Mutating a minibinder against a flagellar biosynthesis protein

The target was a TIGR02530 family flagellar biosynthesis protein from Pseudalkalibacillus.

Target sequence: MQRIYQSPITSSIQPNSKVVASNKRDTSTFKDYLHGQVKELKVSKHAGTRLAERNINIDQPTWDRISIKLSEANDKGIKDSLVLVGEAALVVNTDNNTVITAMNRKEASDHIFSNINGAIVLN

Starting minibinder sequence: SNMSPAEARELVRRVRSSLKFAYEDVDYYEREAPPGDVEKFRALRELKRQLRELERERRRVEADPGRDTRRLQRLTKDSERRLLEFLRSQ

Here is the predicted structure of the unmutated complex.
Amino acid sequence: MQRIYQSPITSSIQPNSKVVASNKRDTSTFKDYLHGQVKELKVSKHAGTRLAERNINIDQPTWDRISIKLSEANDKGIKDSLVLVGEAALVVNTDNNTVITAMNRKEASDHIFSNINGAIVLN
Amino acid sequence: SNMSPAEARELVRRVRSSLKFAYEDVDYYEREAPPGDVEKFRALRELKRQLRELERERRRVEADPGRDTRRLQRLTKDSERRLLEFLRSQ
Repeated sequence: MQRIYQSPITSSIQPNSKVVASNKRDTSTFKDYLHGQVKELKVSKHAGTRLAERNINIDQPTWDRISIKLSEANDKGIKDSLVLVGEAALVVNTDNNTVITAMNRKEASDHIFSNINGAIVLN
Repeated sequence: SNMSPAEARELVRRVRSSLKFAYEDVDYYEREAPPGDVEKFRALRELKRQLRELERERRRVEADPGRDTRRLQRLTKDSERRLLEFLRSQ
């Protein structure tokens, strides 16, 4: 890690080719930086199987929004959170940042959640 | 009971649904568990005992909605807590 900061950036840098590479690199680095600031959300094999069986597709931007909200919830001391998003209800453990079970909204409406201490509602 | 018969019937319905969901979790992990994982099978056996106790109390309240529902509510909360603790360890 310190090698990156100790490497001299000298006149070997090519300004004309760097303009294009710099723009692409800056955009990619910013996206990577945002994901690095929020812990990556894991989906347990069982939760993933349930989502697939119920034909629930959560796209990556939505997973990213869930991760941001879970980071906020973790800062507030929430440990097990119910996440309602589209047709999905997820139970997420914020300590290991894992979706530990999943169900559709109809199943969730018939389910008793007695041991969650937070809820996140997204579209 | 501390709740109306209509409320008790709704509680029973929700507990029945939660039990079905919990048994699906237990069945999944029983099939997935490596044959030598004694601690996982012990945990699953303990969970099944808890779920059977909850199911018995659910049946008692279903048969007599005037029955005190506090035990059913407590068993529901305890069963979910133990299930979530198990799921977190996976």

Every structure and binding outcome described here came from computation, with no experimental measurement behind it.

The first candidate carried Y28F, removing the hydroxyl from a tyrosine in the binder's first helix that rested against target H46. Predicted binding was essentially unchanged, and the starting design remained the parent sequence. The phenylalanine still met H46 and also reached target K45, suggesting that the hydroxyl contributed little.

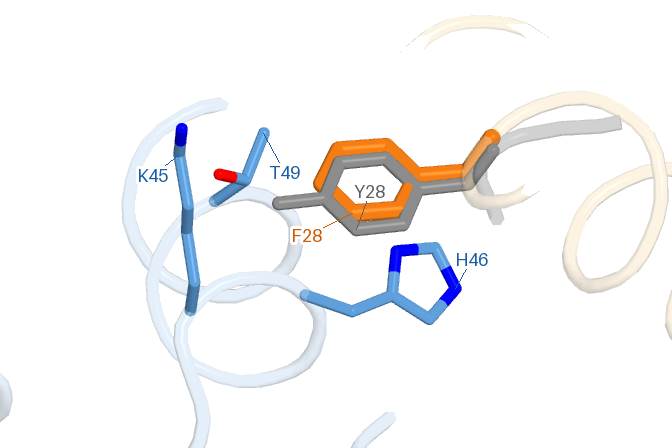
Y28F is shown with the old side chain in gray, the new one in orange, and target K45, H46 and T49 in blue. These views use one predicted model apiece and draw its polar contacts as dashes; the description keeps to bonds found in a majority of the models.

S18N lengthened a first-helix serine that hydrogen-bonded to the backbone of target I112. Predicted affinity increased sharply, and this candidate became the parent sequence. Asparagine preserved the bond while packing against target H111 and I112, and binder R14 moved its hydrogen bond from the backbone of target S109 to that of H111. The amide probably filled space that serine had left open while still satisfying the backbone.

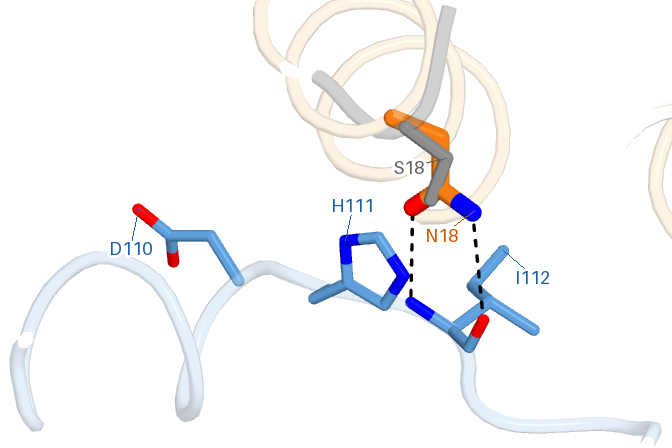
S18N is shown beside target D110, H111 and I112.

V15W+K77N changed a first-helix valine that grazed target I112 and a third-helix lysine that lay against target S114 and bonded through its own backbone to N115. The calculation strongly disfavored the pair. Tryptophan packed against I112 and asparagine bonded to S114 and N115, but binder T76 lost I112 and binder E80 lost its bond to the N115 backbone. The bulky indole may have crowded its neighbors, although the two effects could not be separated.

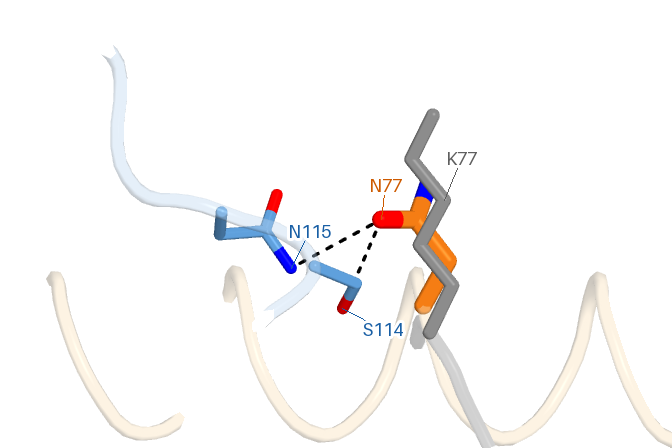
K77N is shown with target S114 and N115.

Near the end of the third helix, R88N replaced an arginine that formed a salt bridge with target D80 and touched N93. The predicted effect was about neutral, so arginine stayed. Asparagine hydrogen-bonded to both target residues, which may have made up for the missing charge pair.

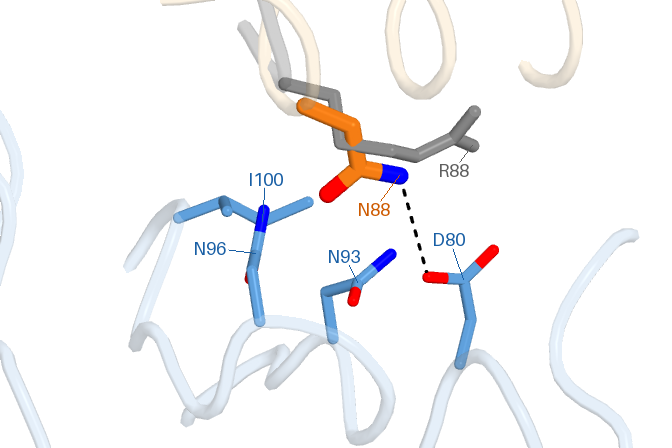
R88N appears among target D80, N93, N96 and I100.

D25I put a hydrocarbon side chain in place of a first-helix aspartate that hydrogen-bonded to target H46 and formed a salt bridge with R50. Predicted binding was greatly reduced. The binder could not be placed reliably on the target, leaving no contacts to interpret. One possibility was that isoleucine was too bulky and greasy for these polar neighbors.

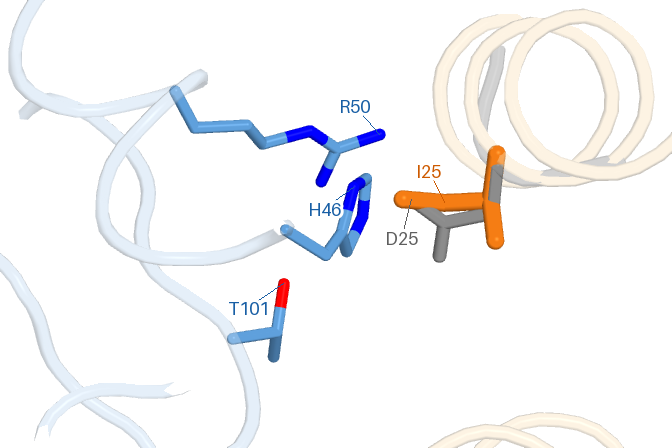
D25I is overlaid on the parent's pose near target H46, R50 and T101.

N18F exchanged the asparagine that fitted against target H111 and I112, and bonded to the I112 backbone, for an aromatic ring. The predicted effect was strongly negative. Phenylalanine only brushed H111, and binder R14 and E80 each lost a bond to the target backbone. The ring had no polar group to replace the amide and was probably too large to sit in the same place.

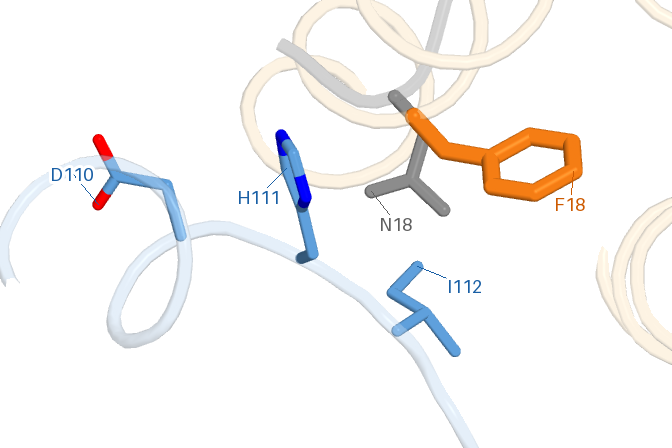
N18F is shown near target D110, H111 and I112.

F21L+D25M altered positions a turn apart on the first helix. Binder F21 packed against target R50, T101, M103 and H111 and bonded through its backbone to R50, while D25 engaged target H46 and R50. Together the mutations were predicted to diminish binding severely, and no dependable bound arrangement emerged. Losing the broad aromatic surface or adding a nonpolar chain at position 25 could each have been responsible.

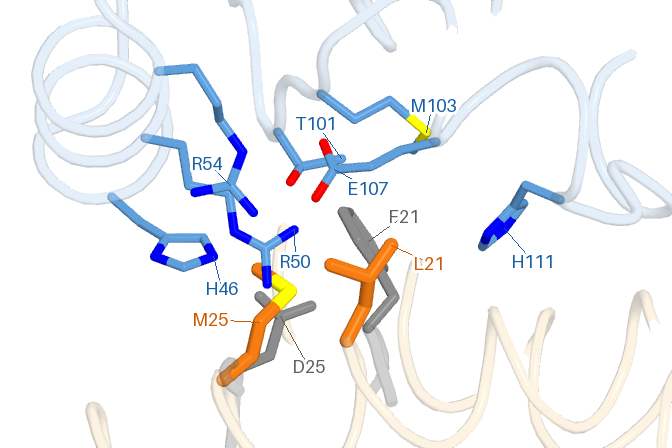
F21L+D25M is overlaid on the parent's pose with target H46, R50, T101, M103 and H111.

Y28Q swapped the tyrosine lying against target H46 for a flexible amide. Predicted affinity held about level, and the mutation was not kept. Glutamine hydrogen-bonded to H46 instead. Taken with the phenylalanine result, this suggested that packing and a polar bond served about equally well here.

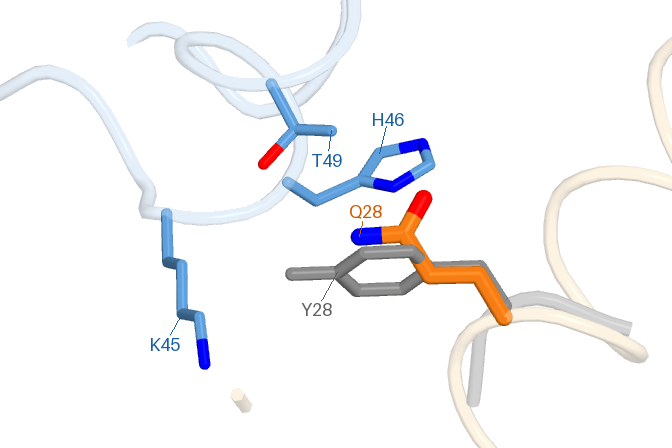
Y28Q appears beside target K45, H46 and T49.

A43E+E80D changed a second-helix alanine with no lasting target contact and shortened a third-helix glutamate that touched target F113 and hydrogen-bonded to S114 and N115. The calculation favored this candidate, and both mutations joined S18N in the parent sequence. Binder E43 remained off the interface, while binder D80 gave up F113 but still bonded to S114 and N115. Binder S17 also gained a bond to target H111. The shorter acid may have fitted this target loop more comfortably, but neither mutation was tested alone.

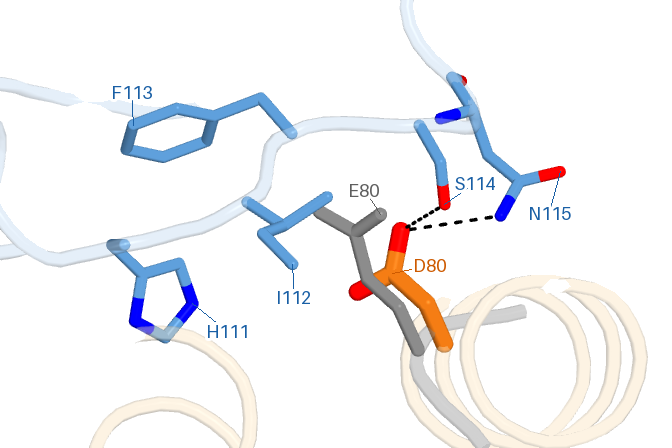
E80D is shown along the target loop from H111 to N115.

N18L+R58M replaced the asparagine bound to target H111 and I112, along with a second-helix arginine that had no regular partner on the target. Predicted affinity decreased steeply. Leucine touched H111 but lost both the packing and the backbone bond at I112, and methionine made no stable contact. Since leucine is close to asparagine in shape, the missing amide was a likely cause, though R58M could have contributed.

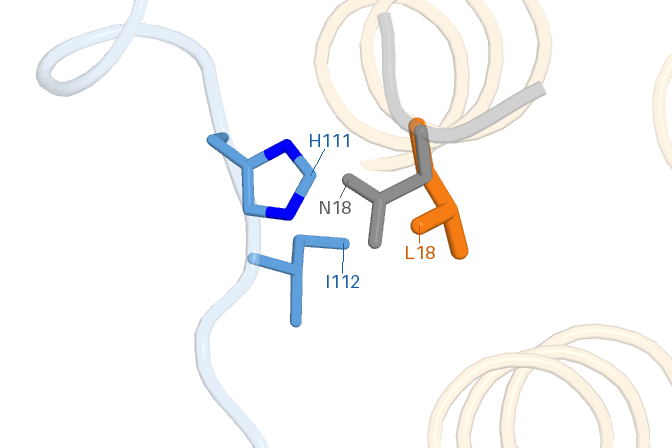
N18L is shown with target H111 and I112.

In R13Y+D80Q, the outgoing residues were a first-helix arginine salt-bridged to target D110 and the binder aspartate bonded to target S114 and N115. Predicted binding was much reduced. Yet tyrosine packed against and hydrogen-bonded to D110, and glutamine made contacts all along the target loop from H111 to N115. The lost charge pair or the longer side chain at position 80 may have outweighed those gains, and binder Y28 and E32 also lost their packing against target K45.

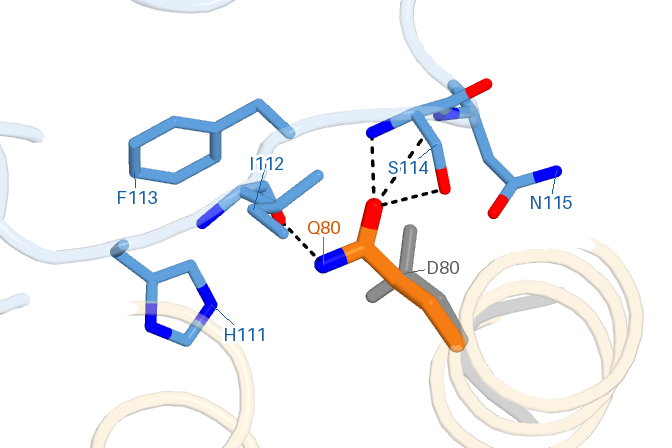
D80Q appears with target H111, I112, F113, S114 and N115.

R81Y placed a ring where a third-helix arginine made glancing contact with target N115. The predicted effect was negative. Tyrosine packed more fully against N115, but binder E32 lost its salt bridge to target K45, and binder S17 its bond to target H111. The local gain may have come at the expense of how the first helix sat.

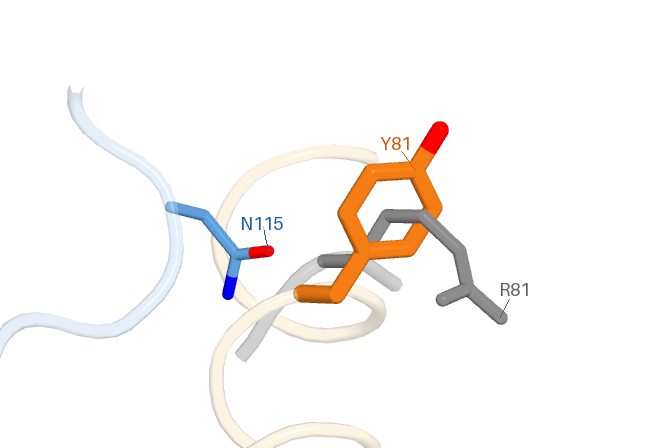
R81Y is shown next to target N115.

V15A trimmed the first-helix valine that only skimmed target I112. This candidate was heavily disfavored by the calculation. Alanine made no consistent target contact, and packing was lost between binder R14 and target D110 and between binder E32 and target K45. Valine's own faint contact did not explain so large an effect; perhaps it helped hold the binder's helices in position.

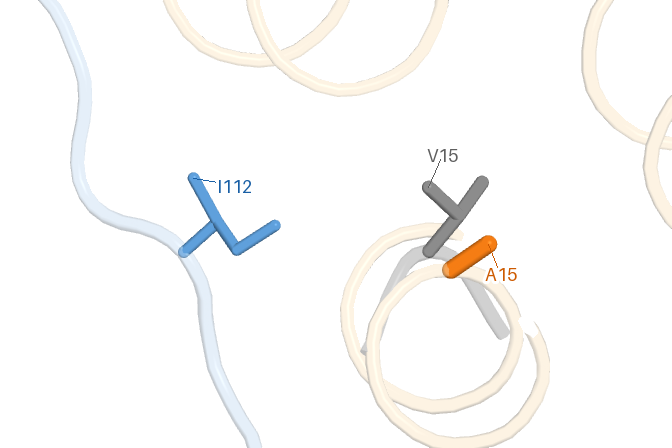
V15A is shown near target I112.

R14Y+N18T changed the first-helix arginine lying against target D110 and I112, together with the asparagine that engaged target H111 and I112. Predicted affinity decreased greatly, and the modelled complex was too uncertain to reveal new contacts. Both original residues held the same short stretch of the target, so changing them together may have removed an anchor.

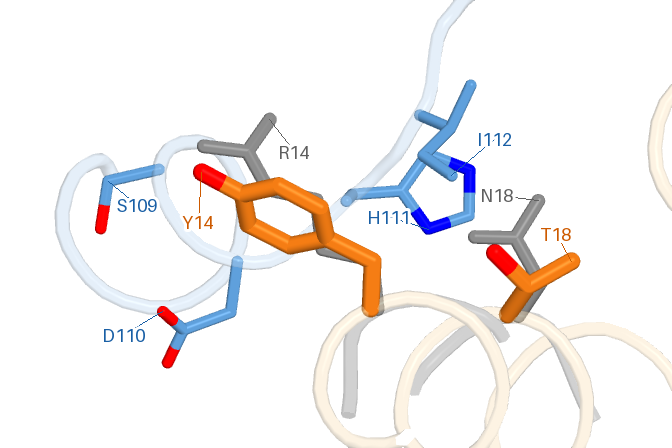
R14Y+N18T appears with target S109, D110, H111 and I112.

E32W+R81Y replaced the first-helix glutamate salt-bridged to target K45 and, again, the arginine that brushed target N115. The pair was predicted to diminish binding substantially. Tryptophan found no steady partner, while tyrosine packed against N115 as before. R81Y alone had cost less in the same parent sequence, so E32W appeared to add a penalty, plausibly by removing the acid facing K45.

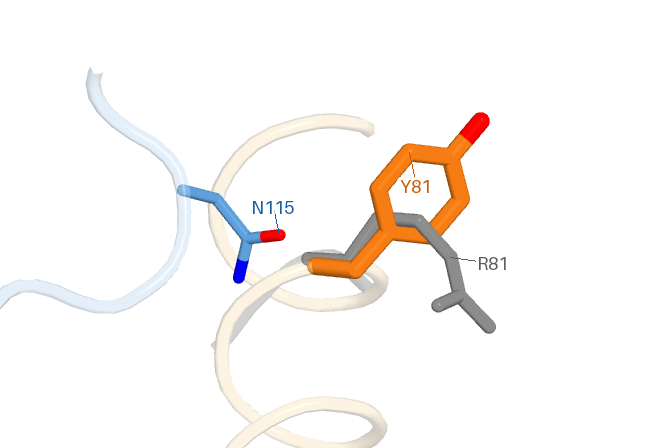
The R81Y mutation of E32W+R81Y is shown beside target N115.

E24L removed the charge from a first-helix glutamate that formed a salt bridge with target R50. The calculation strongly disfavored it and gave no trustworthy placement of the binder. Leucine cannot pair with arginine's charged tip, so the loss of that salt bridge was the simplest inference.

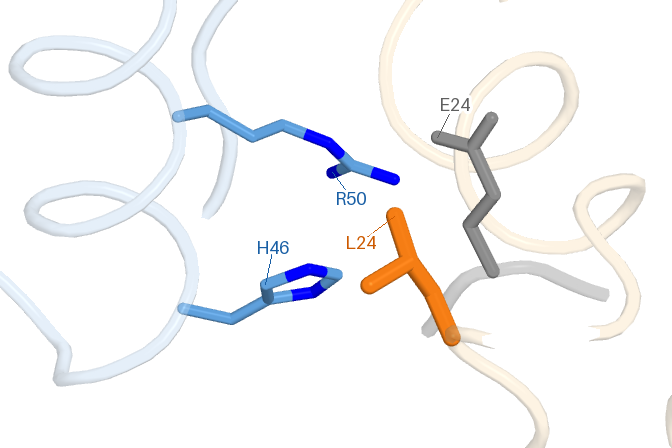
E24L is overlaid on the parent's pose beside target H46 and R50.

D25T put a small, neutral side chain in place of the aspartate that bonded to target H46 and paired with R50. Predicted binding was improved, and the mutation entered the parent sequence. Threonine packed against H46 without either polar interaction. Farther along the helix, binder R14 gained bonds to the backbones of target D110 and H111, and binder N18 gained one to H111 as binder S17 lost its own. A charge at position 25 thus seemed dispensable. Being smaller and more polar than isoleucine or methionine, threonine may have suited these surroundings while letting the helix settle differently.

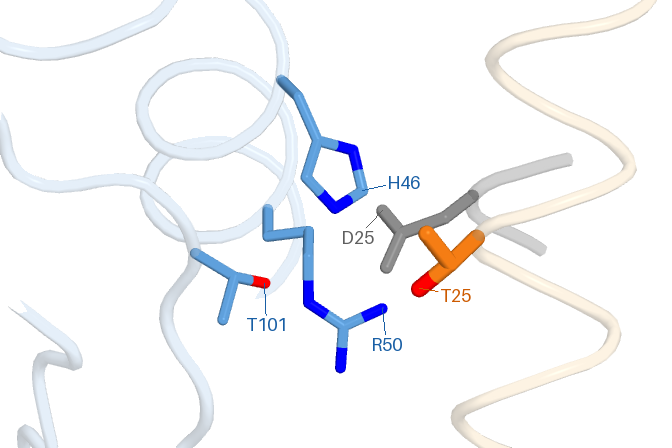
D25T is shown with target H46, R50 and T101.

N18F was then tried in this parent sequence, where the asparagine packed against target H111 and I112 and hydrogen-bonded to both. Once more the predicted effect was strongly negative. Phenylalanine lay against H111 but made neither bond, and binder R14 lost its hold on the target D110 backbone. As before, a ring seemed unable to substitute for the amide.

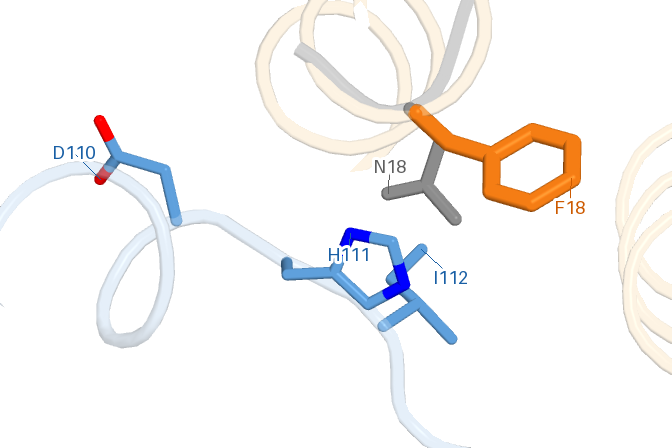
N18F appears in the T25 background with target D110, H111 and I112.

The best design overall was S18N+D25T+A43E+E80D. Its predicted binding was greatly improved over the start, and its interface was modelled with confidence.

Final minibinder sequence: SNMSPAEARELVRRVRSNLKFAYETVDYYEREAPPGDVEKFRELRELKRQLRELERERRRVEADPGRDTRRLQRLTKDSDRRLLEFLRSQ

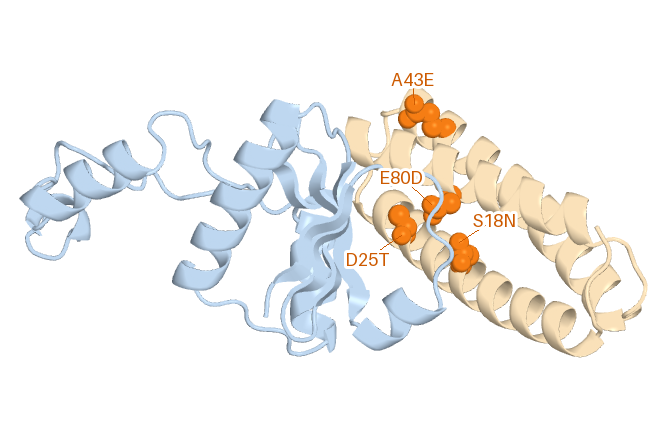
The whole final complex is shown with the target in pale blue, the binder in pale orange, and the side chains that differ from the start as orange spheres.

The predictions favored a binder whose first and third helices gripped the target loop from H111 to N115. The clearest preference was asparagine at binder position 18, combining close packing with a bond to the I112 backbone, supported nearby by binder R14 and by R13 paired with target D110. A short acid at binder position 80 also suited this loop, though it was favored only in combination with A43E. Around target H46 and R50, the preferred binder had an acid at 24, a small polar threonine at 25, and a phenylalanine at 21 that also covered target T101 and M103. Binder L84 and L87 added hydrophobic packing against target I100, while positions 28 and 88 tolerated the alternatives tried.

The calculations argued against hydrophobic replacements at binder positions 18, 24 and 25, against shrinking V15, and against tyrosine at 81. Evidence from paired mutations also discouraged trading the charged binder residues R13, R14 and E32 for aromatic rings. On this largely polar surface, the predictions favored compact polar side chains over bulkier ones, even when the added bulk made new contacts.